Mutating a minibinder against an ADP-ribosylation factor GTPase-activating protein

The surface this binder covers is a helical stretch of an ADP-ribosylation factor GTPase-activating protein from Pentapetalae, where leucines, valines and aromatic rings lie among polar and charged side chains.

The target sequence, which may be one domain of the protein, is: MAGFINLEDSPMFQKQVFSLEGTSDELKDRCQKLYKGVKKFMGALGEASTGVSAFADSLEEFGAGHDDPVSVSIGGPVISKFINTLRELSSYKEFLRSQVEHVLLERLTNFMTVDLQEAKESRRRFDKAVHSYDQAREKFVSLKKNTRGDIVAELEEDLENSKSAFEKSRFNLECR

The starting binder, 66 residues in three helices, is: SAREQLIRAAKRKARQARASGNPTFVKLAEKQEAIIRRFERSGSTSPADQFAFIFELLATRIELLL

Predicted structure:
Amino acid sequence: MAGFINLEDSPMFQKQVFSLEGTSDELKDRCQKLYKGVKKFMGALGEASTGVSAFADSLEEFGAGHDDPVSVSIGGPVISKFINTLRELSSYKEFLRSQVEHVLLERLTNFMTVDLQEAKESRRRFDKAVHSYDQAREKFVSLKKNTRGDIVAELEEDLENSKSAFEKSRFNLECR
Amino acid sequence: SAREQLIRAAKRKARQARASGNPTFVKLAEKQEAIIRRFERSGSTSPADQFAFIFELLATRIELLL
């Protein structure tokens, strides 16, 4: 007779299952909040970069090719250095914004849509394996004493296959 | 894979900074390239290590603003 594992009687196993479920759902919620914070940060950087660049452009254009004393002053070398400093500041902000978008935000989005989805699918496969194992266990336990040996052997094989599938799905879930 | 995509994106951003010709951005690119090489050598596939790598890269850019 094949060995039985009563999955529902193992407090450590039930605790592991709850921990994995809660961890995944809790993590998704925290990632969604982080995503909103990252989007807000990116937006602020982009608006600041664009605004700084627009200011530099306006100063440069105001001073270009005009004879009045204000325009001549703005077109001078001190203001030209200020304009260049503004452009450099705008570039620093855009470089940060771009790396946040293309490195952090993309990986975070992928984590929420792929990594966490794969964890949910592993849980679904685990639940199916547990259900199949429980059904095979119930069928085996309900056998009459005088059941034919070839029928018992077939059911023992089915039970062992279900146990192996359960253990494989548990391993996949725990590796997440 | 997500790790390979991440490394490619990080390398692209370092290359863009280097191509700017600005000496400060070139120094930044050198720092980021060193961090990328260290991450590549680690061989790690864990999401936790990937996010640690991302935040190390971002920290170098934030230091530039200070």
């Amino acid at each position: 007779m094949a060995g039985f594992i009563n999955l529902e009687d193992s407090p450590m196993f039930q605790k592991q299952v709850f921990s994995l479920e809660g961890t995944s759902d809790e993590l998704k919620d925290r990632c969604q909040k982080l995503y909103k914070g990252v989007k807000k940060f990116m937006g602020a950087l982009g608006e600041a970069s664009t605004g700084v660049s627009a200011f530099a452009d306006s100063l440069e254009e105001f001073g270009a090719g005009h004879d009045d004393p204000v325009s001549v002053s703005i077109g001078g070398p001190v203001i030209s250095k200020f304009i260049n400093t503004l452009r450099e500041l705008s570039s620093y902000k855009e470089f940060l914004r771009s790396q946040v978008e293309h490195v952090l935000l993309e990986r975070l989005t992928n984590f929420m849509t792929v990594d966490l989805q794969e964890a949910k699918e592993s849980r679904r496969r685990f639940d199916k394996a547990v259900h199949s194992y429980d059904q095979a266990r119930e069928k085996f336990v309900s056998l009459k004493k005088n059941t034919r040996g070839d029928i018992v052997a077939e059911l023992e094989e089915d039970l062992e296959n279900s146990k192996s599938a359960f253990e494989k799905s548990r391993f996949n879930l725990e590796c997440r | 894979s997500a790790r390979e995509q991440l490394i490619r994106a990080a390398k692209r951003k370092a290359r863009q900074a280097r191509a700017s010709g600005n000496p400060t951005f070139v120094k930044l690119a050198e720092k980021q390239e060193a961090i990328i090489r260290r991450f590549e050598r680690s061989g790690s596939t864990s999401p936790a290590d990937q996010f640690a790598f991302i935040f190390e890269l971002l920290a170098t850019r934030i230091e530039l603003l200070l």

All structures and effects on binding are computed rather than measured. Each round makes one mutation in the binder, starting from the best design so far, and is judged against that design.

Phe55, on the binder's third helix, rests against target Leu104. In what direction, if any, would Phe55Arg move predicted binding?

Sharply downward. The variant cannot be placed on the target with confidence, probably because a charged group is a poor partner for leucine and costly to shield from water. Phe55 stays.

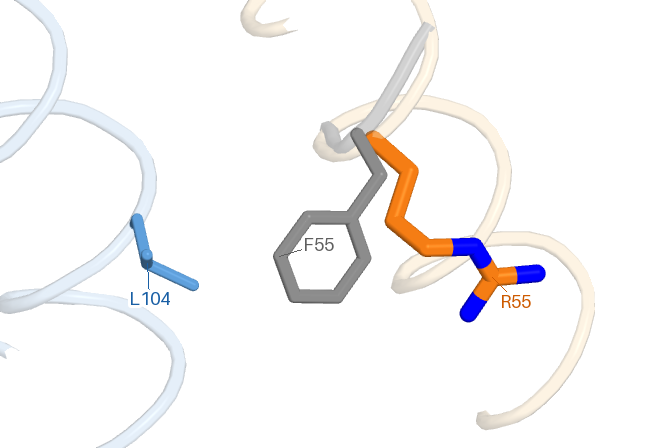
Phe55Arg laid onto the earlier pose near target Leu104, with the old side chain gray, the new one orange and the target blue. Dashes in these pictures mark polar contacts in a single prediction; the text counts only contacts that most of the models share.

Gln50, also on the third helix, hydrogen-bonds to target Arg107. Should Gln50Glu take priority when choosing binders to make?

There is no particular reason, as predicted binding is about the same. Glu50 forms a salt bridge with Arg107, but the cost of partly desolvating the charges may cancel the benefit. Gln50 is kept.

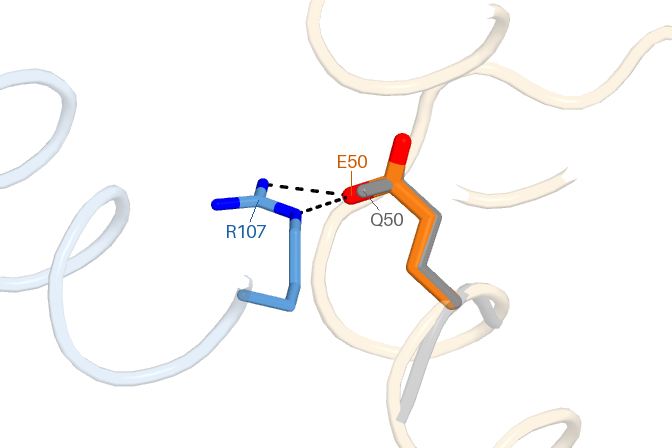
Gln50Glu beside target Arg107.

Ile54, on the third helix, nestles against target Val103, Leu104 and Arg107. Would an Ile54Ala variant lose its grip?

Yes, its modelled grip loosens greatly, and no reliable bound arrangement emerges. Alanine's lone methyl group likely leaves a gap where isoleucine fills the space. The mutation is dropped.

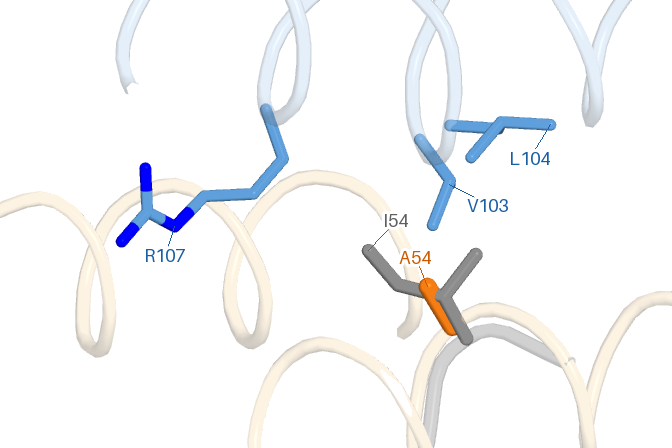
Ile54Ala laid onto the earlier pose, with target Val103, Leu104 and Arg107.

Arg12, on the binder's first helix, only grazes target His102. Does Arg12His retain less affinity than the best design so far?

No, it is predicted to retain about the same. His12 makes no consistent contact with the target, so there seems to be little at stake here. Arg12 remains.

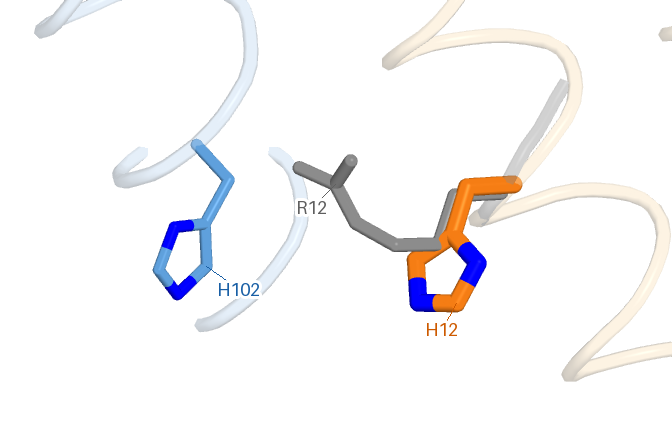
Arg12His near target His102.

Binder Ile54 still meets target Val103, Leu104 and Arg107. Which way, if any, would Ile54Val move binding?

Far downward in the prediction, with no trustworthy placement of the binder. Valine keeps isoleucine's branching and is only one carbon shorter, which suggests that this site needs the full reach of the side chain. Ile54 stays.

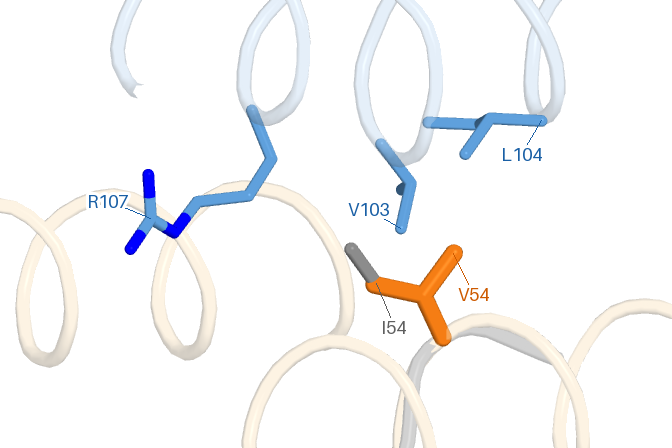
Ile54Val with target Val103, Leu104 and Arg107.

Leu58, one turn further along the binder's helix, lies against target Gln99, Val100 and Leu104. Does Leu58Ile deserve priority?

No, it goes down the list, because computed binding falls steeply and the position of the binder becomes uncertain. The two residues are the same size, but isoleucine branches nearer the backbone and may be unable to fill the same space. Leu58 is kept.

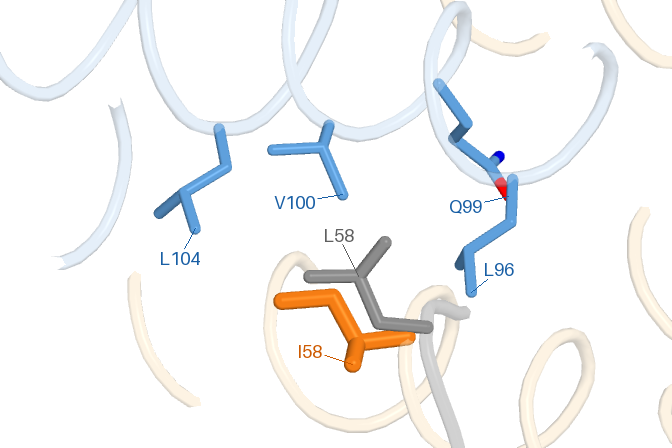
Leu58Ile laid onto the earlier pose, with target Leu96, Gln99, Val100 and Leu104.

Ile54Leu makes the reverse exchange, at the position facing target Val103, Leu104 and Arg107. Would this variant lose its grip?

Yes, its grip is expected to loosen a great deal, and no convincing complex forms. Size and hydrophobicity are essentially preserved, so shape is the likely cause. The binder keeps Ile54.

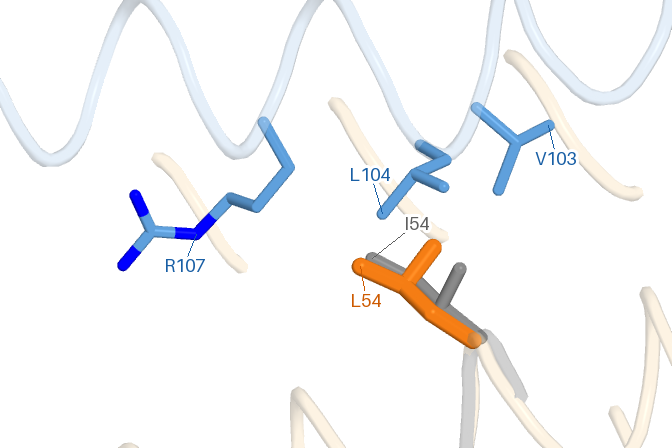
Ile54Leu laid onto the earlier pose, with target Val103, Leu104 and Arg107.

Leu65, at the end of the binder's third helix, leans on target Tyr92. Does Leu65Val retain less affinity than the best design so far?

Yes, its predicted affinity is lower, though the loss is milder than those at positions 54, 55 and 58. Its placement is unreliable too. Valine may fall short of the tyrosine ring, and it is less at home in a helix. Leu65 stays.

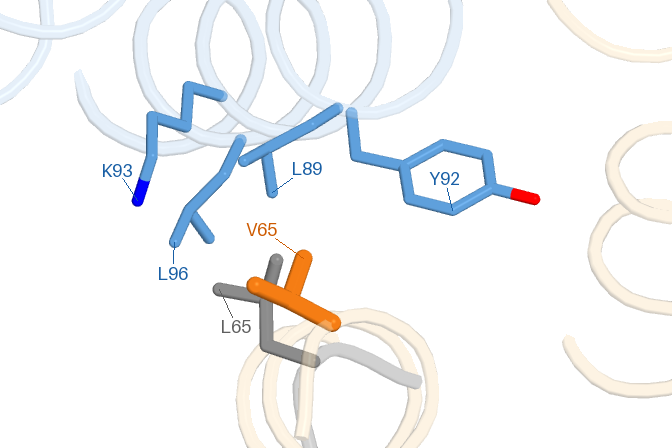
Leu65Val with target Leu89, Tyr92, Lys93 and Leu96.

Phe51, on the binder's third helix, sits among target Leu104, Arg107, Leu108 and Phe111. In what direction, if any, would Phe51Ala move modelled binding?

Steeply downward, leaving no dependable picture of the complex. Removing the ring probably empties a broad hydrophobic contact that a methyl group cannot cover. The mutation is set aside.

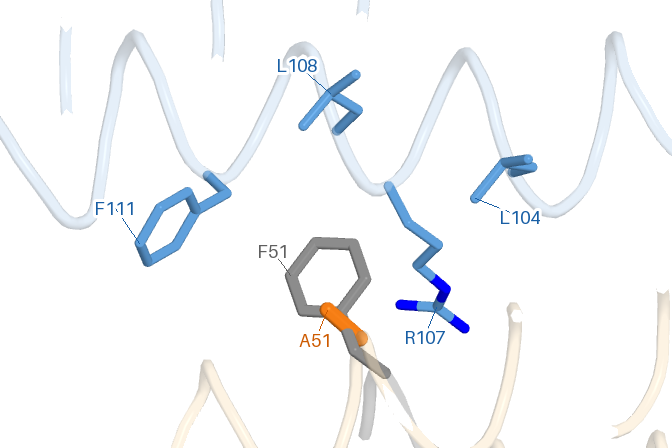
Phe51Ala with target Leu104, Arg107, Leu108 and Phe111.

Leu6, on the binder's first helix, just brushes target Val103. Should Leu6Met be made ahead of other binders?

No, predicted binding falls heavily, and the binder finds no clear position on the target. So light a contact does not explain the loss. Leu6 might help hold the binder's own helices together, but that is a guess. It is left in place.

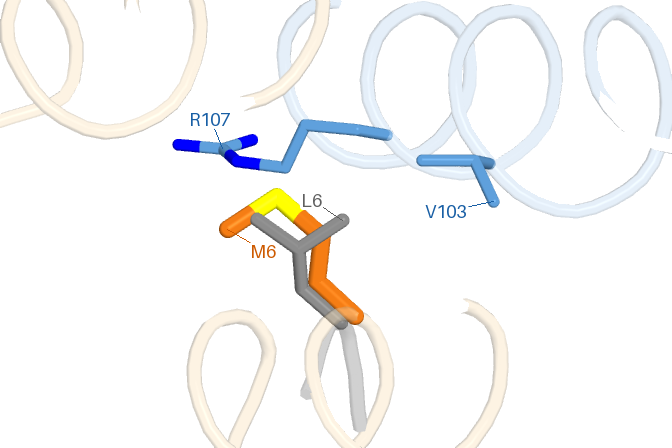
Leu6Met near target Val103 and Arg107.

Lys13, also on the first helix, hydrogen-bonds to target Ser98 and lies against both Ser98 and His102. If Lys13Glu were made, would it lose its grip?

No, its modelled grip tightens greatly. Glu13 hydrogen-bonds to both Ser98 and His102 of the target and presses against Ser98 and Gln99. Elsewhere, binder Arg61 gains a hydrogen bond to the backbone of target Phe95. A carboxylate can accept hydrogen bonds from serine and histidine together, which plausibly suits this polar patch better than lysine's amine. This variant becomes the best design so far.

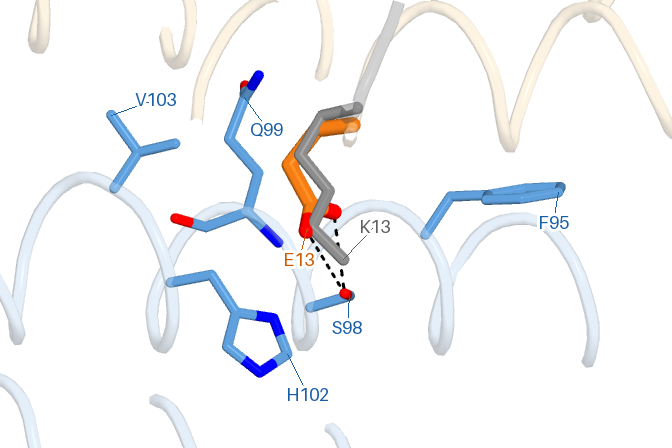
Lys13Glu with target Phe95, Ser98, Gln99, His102 and Val103.

With Glu13 in place, this round tries Ile54Tyr, replacing the side chain that meets target Val103, Leu104 and Arg107. Does it retain less affinity than the best design so far?

Yes, it is predicted to retain far less, with no credible bound arrangement. Tyrosine is probably too bulky and flat. Taken with alanine, valine and leucine, it points to a site closely fitted to isoleucine, which stays.

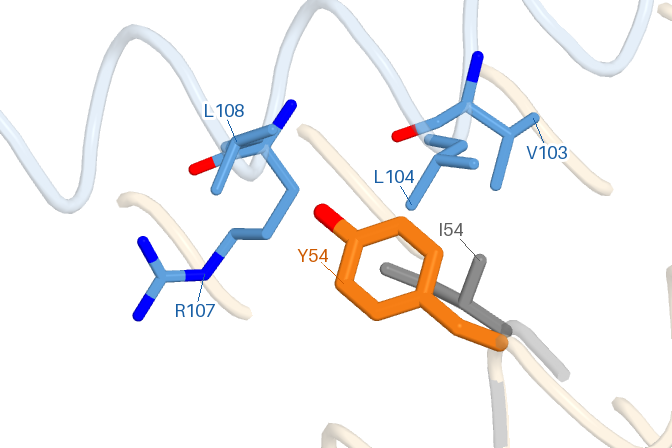
Ile54Tyr laid onto the earlier pose, with target Val103, Leu104, Arg107 and Leu108.

Arg61, on the binder's third helix, touches target Leu96 and Gln99 and hydrogen-bonds to Gln99 and the backbone of Phe95. Which way, if any, would Arg61Ala move computed binding?

Upward. Ala61 only skims target Leu96 and Gln99, but binder Leu28 and Leu65 now reach target Phe95, and binder Ala2 settles against target Arg107. Removing the long, charged side chain may let the surfaces fit together better, outweighing the lost hydrogen bonds. Arg61Ala joins Lys13Glu in the best design so far.

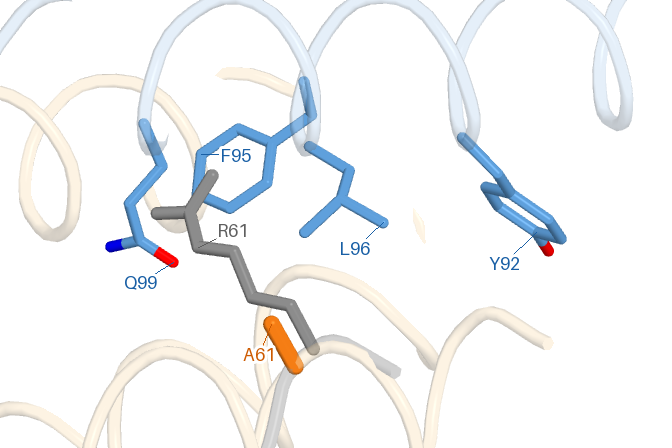
Arg61Ala with target Tyr92, Phe95, Leu96 and Gln99.

Asn22, in a loop of the binder, hydrogen-bonds to target Glu88. Is Asn22Val worth prioritizing?

Not especially, since expected binding is about unchanged. Val22 has no lasting contact with the target, suggesting that the hydrogen bond at this edge adds little, perhaps because water readily replaces it. Asn22 is kept.

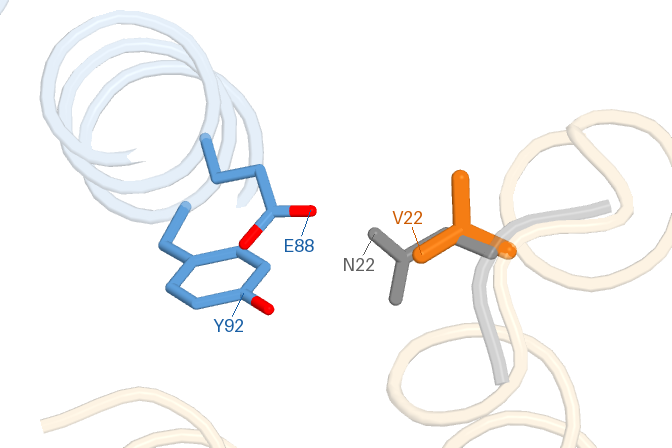
Asn22Val near target Glu88 and Tyr92.

Binder Phe51 still spans target Leu104, Arg107, Leu108 and Phe111. Would a Phe51Val variant lose its grip?

Yes, its predicted grip loosens greatly. Val51 keeps no consistent hold on the target, binder Ala2 leaves target Arg107, and binder Glu13 loses its hydrogen bond and packing with target Ser98. Glu13 does come to rest on target His102, and binder Leu66 touches target Lys93 and bonds to it through its own backbone, but these gains do not compensate. Like alanine, valine seems too small to replace the ring. Phe51 stays.

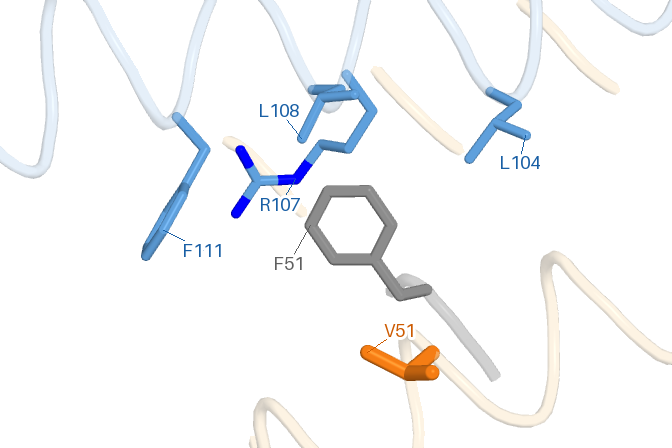
Phe51Val with target Leu104, Arg107, Leu108 and Phe111.

The best design overall is Lys13Glu/Arg61Ala, which has a confidently modelled interface and is predicted to bind far better than the start.

Its sequence is: SAREQLIRAAKREARQARASGNPTFVKLAEKQEAIIRRFERSGSTSPADQFAFIFELLATAIELLL

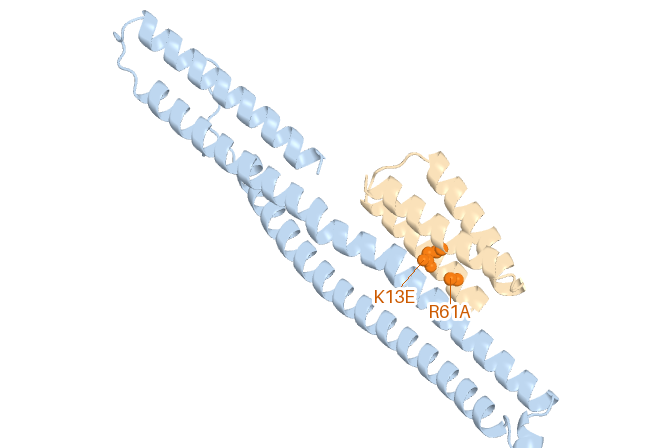
The whole final complex, with the target pale blue, the binder pale orange and the Lys13Glu/Arg61Ala side chains as orange spheres.

Against this target, the predictions favor a closely fitted hydrophobic face on the binder's third helix. Phe51 supplies a large ring by target Leu108 and Phe111, Ile54 fits against target Val103, and Leu58 meets target Val100, while all three and Phe55 converge on target Leu104. Further along, binder position 65 does better with leucine than valine beside target Tyr92.

They also favor glutamate at binder position 13, accepting hydrogen bonds from target Ser98 and His102, and a small alanine over arginine at 61, which appears to allow more packing around target Phe95. The mutations tried at 12, 22 and 50 make little difference. The changes to avoid, by these predictions, are shrinking Phe51, putting arginine at 55, exchanging Leu6 for methionine, and altering the shape of Ile54 or Leu58, even by a swap between leucine and isoleucine.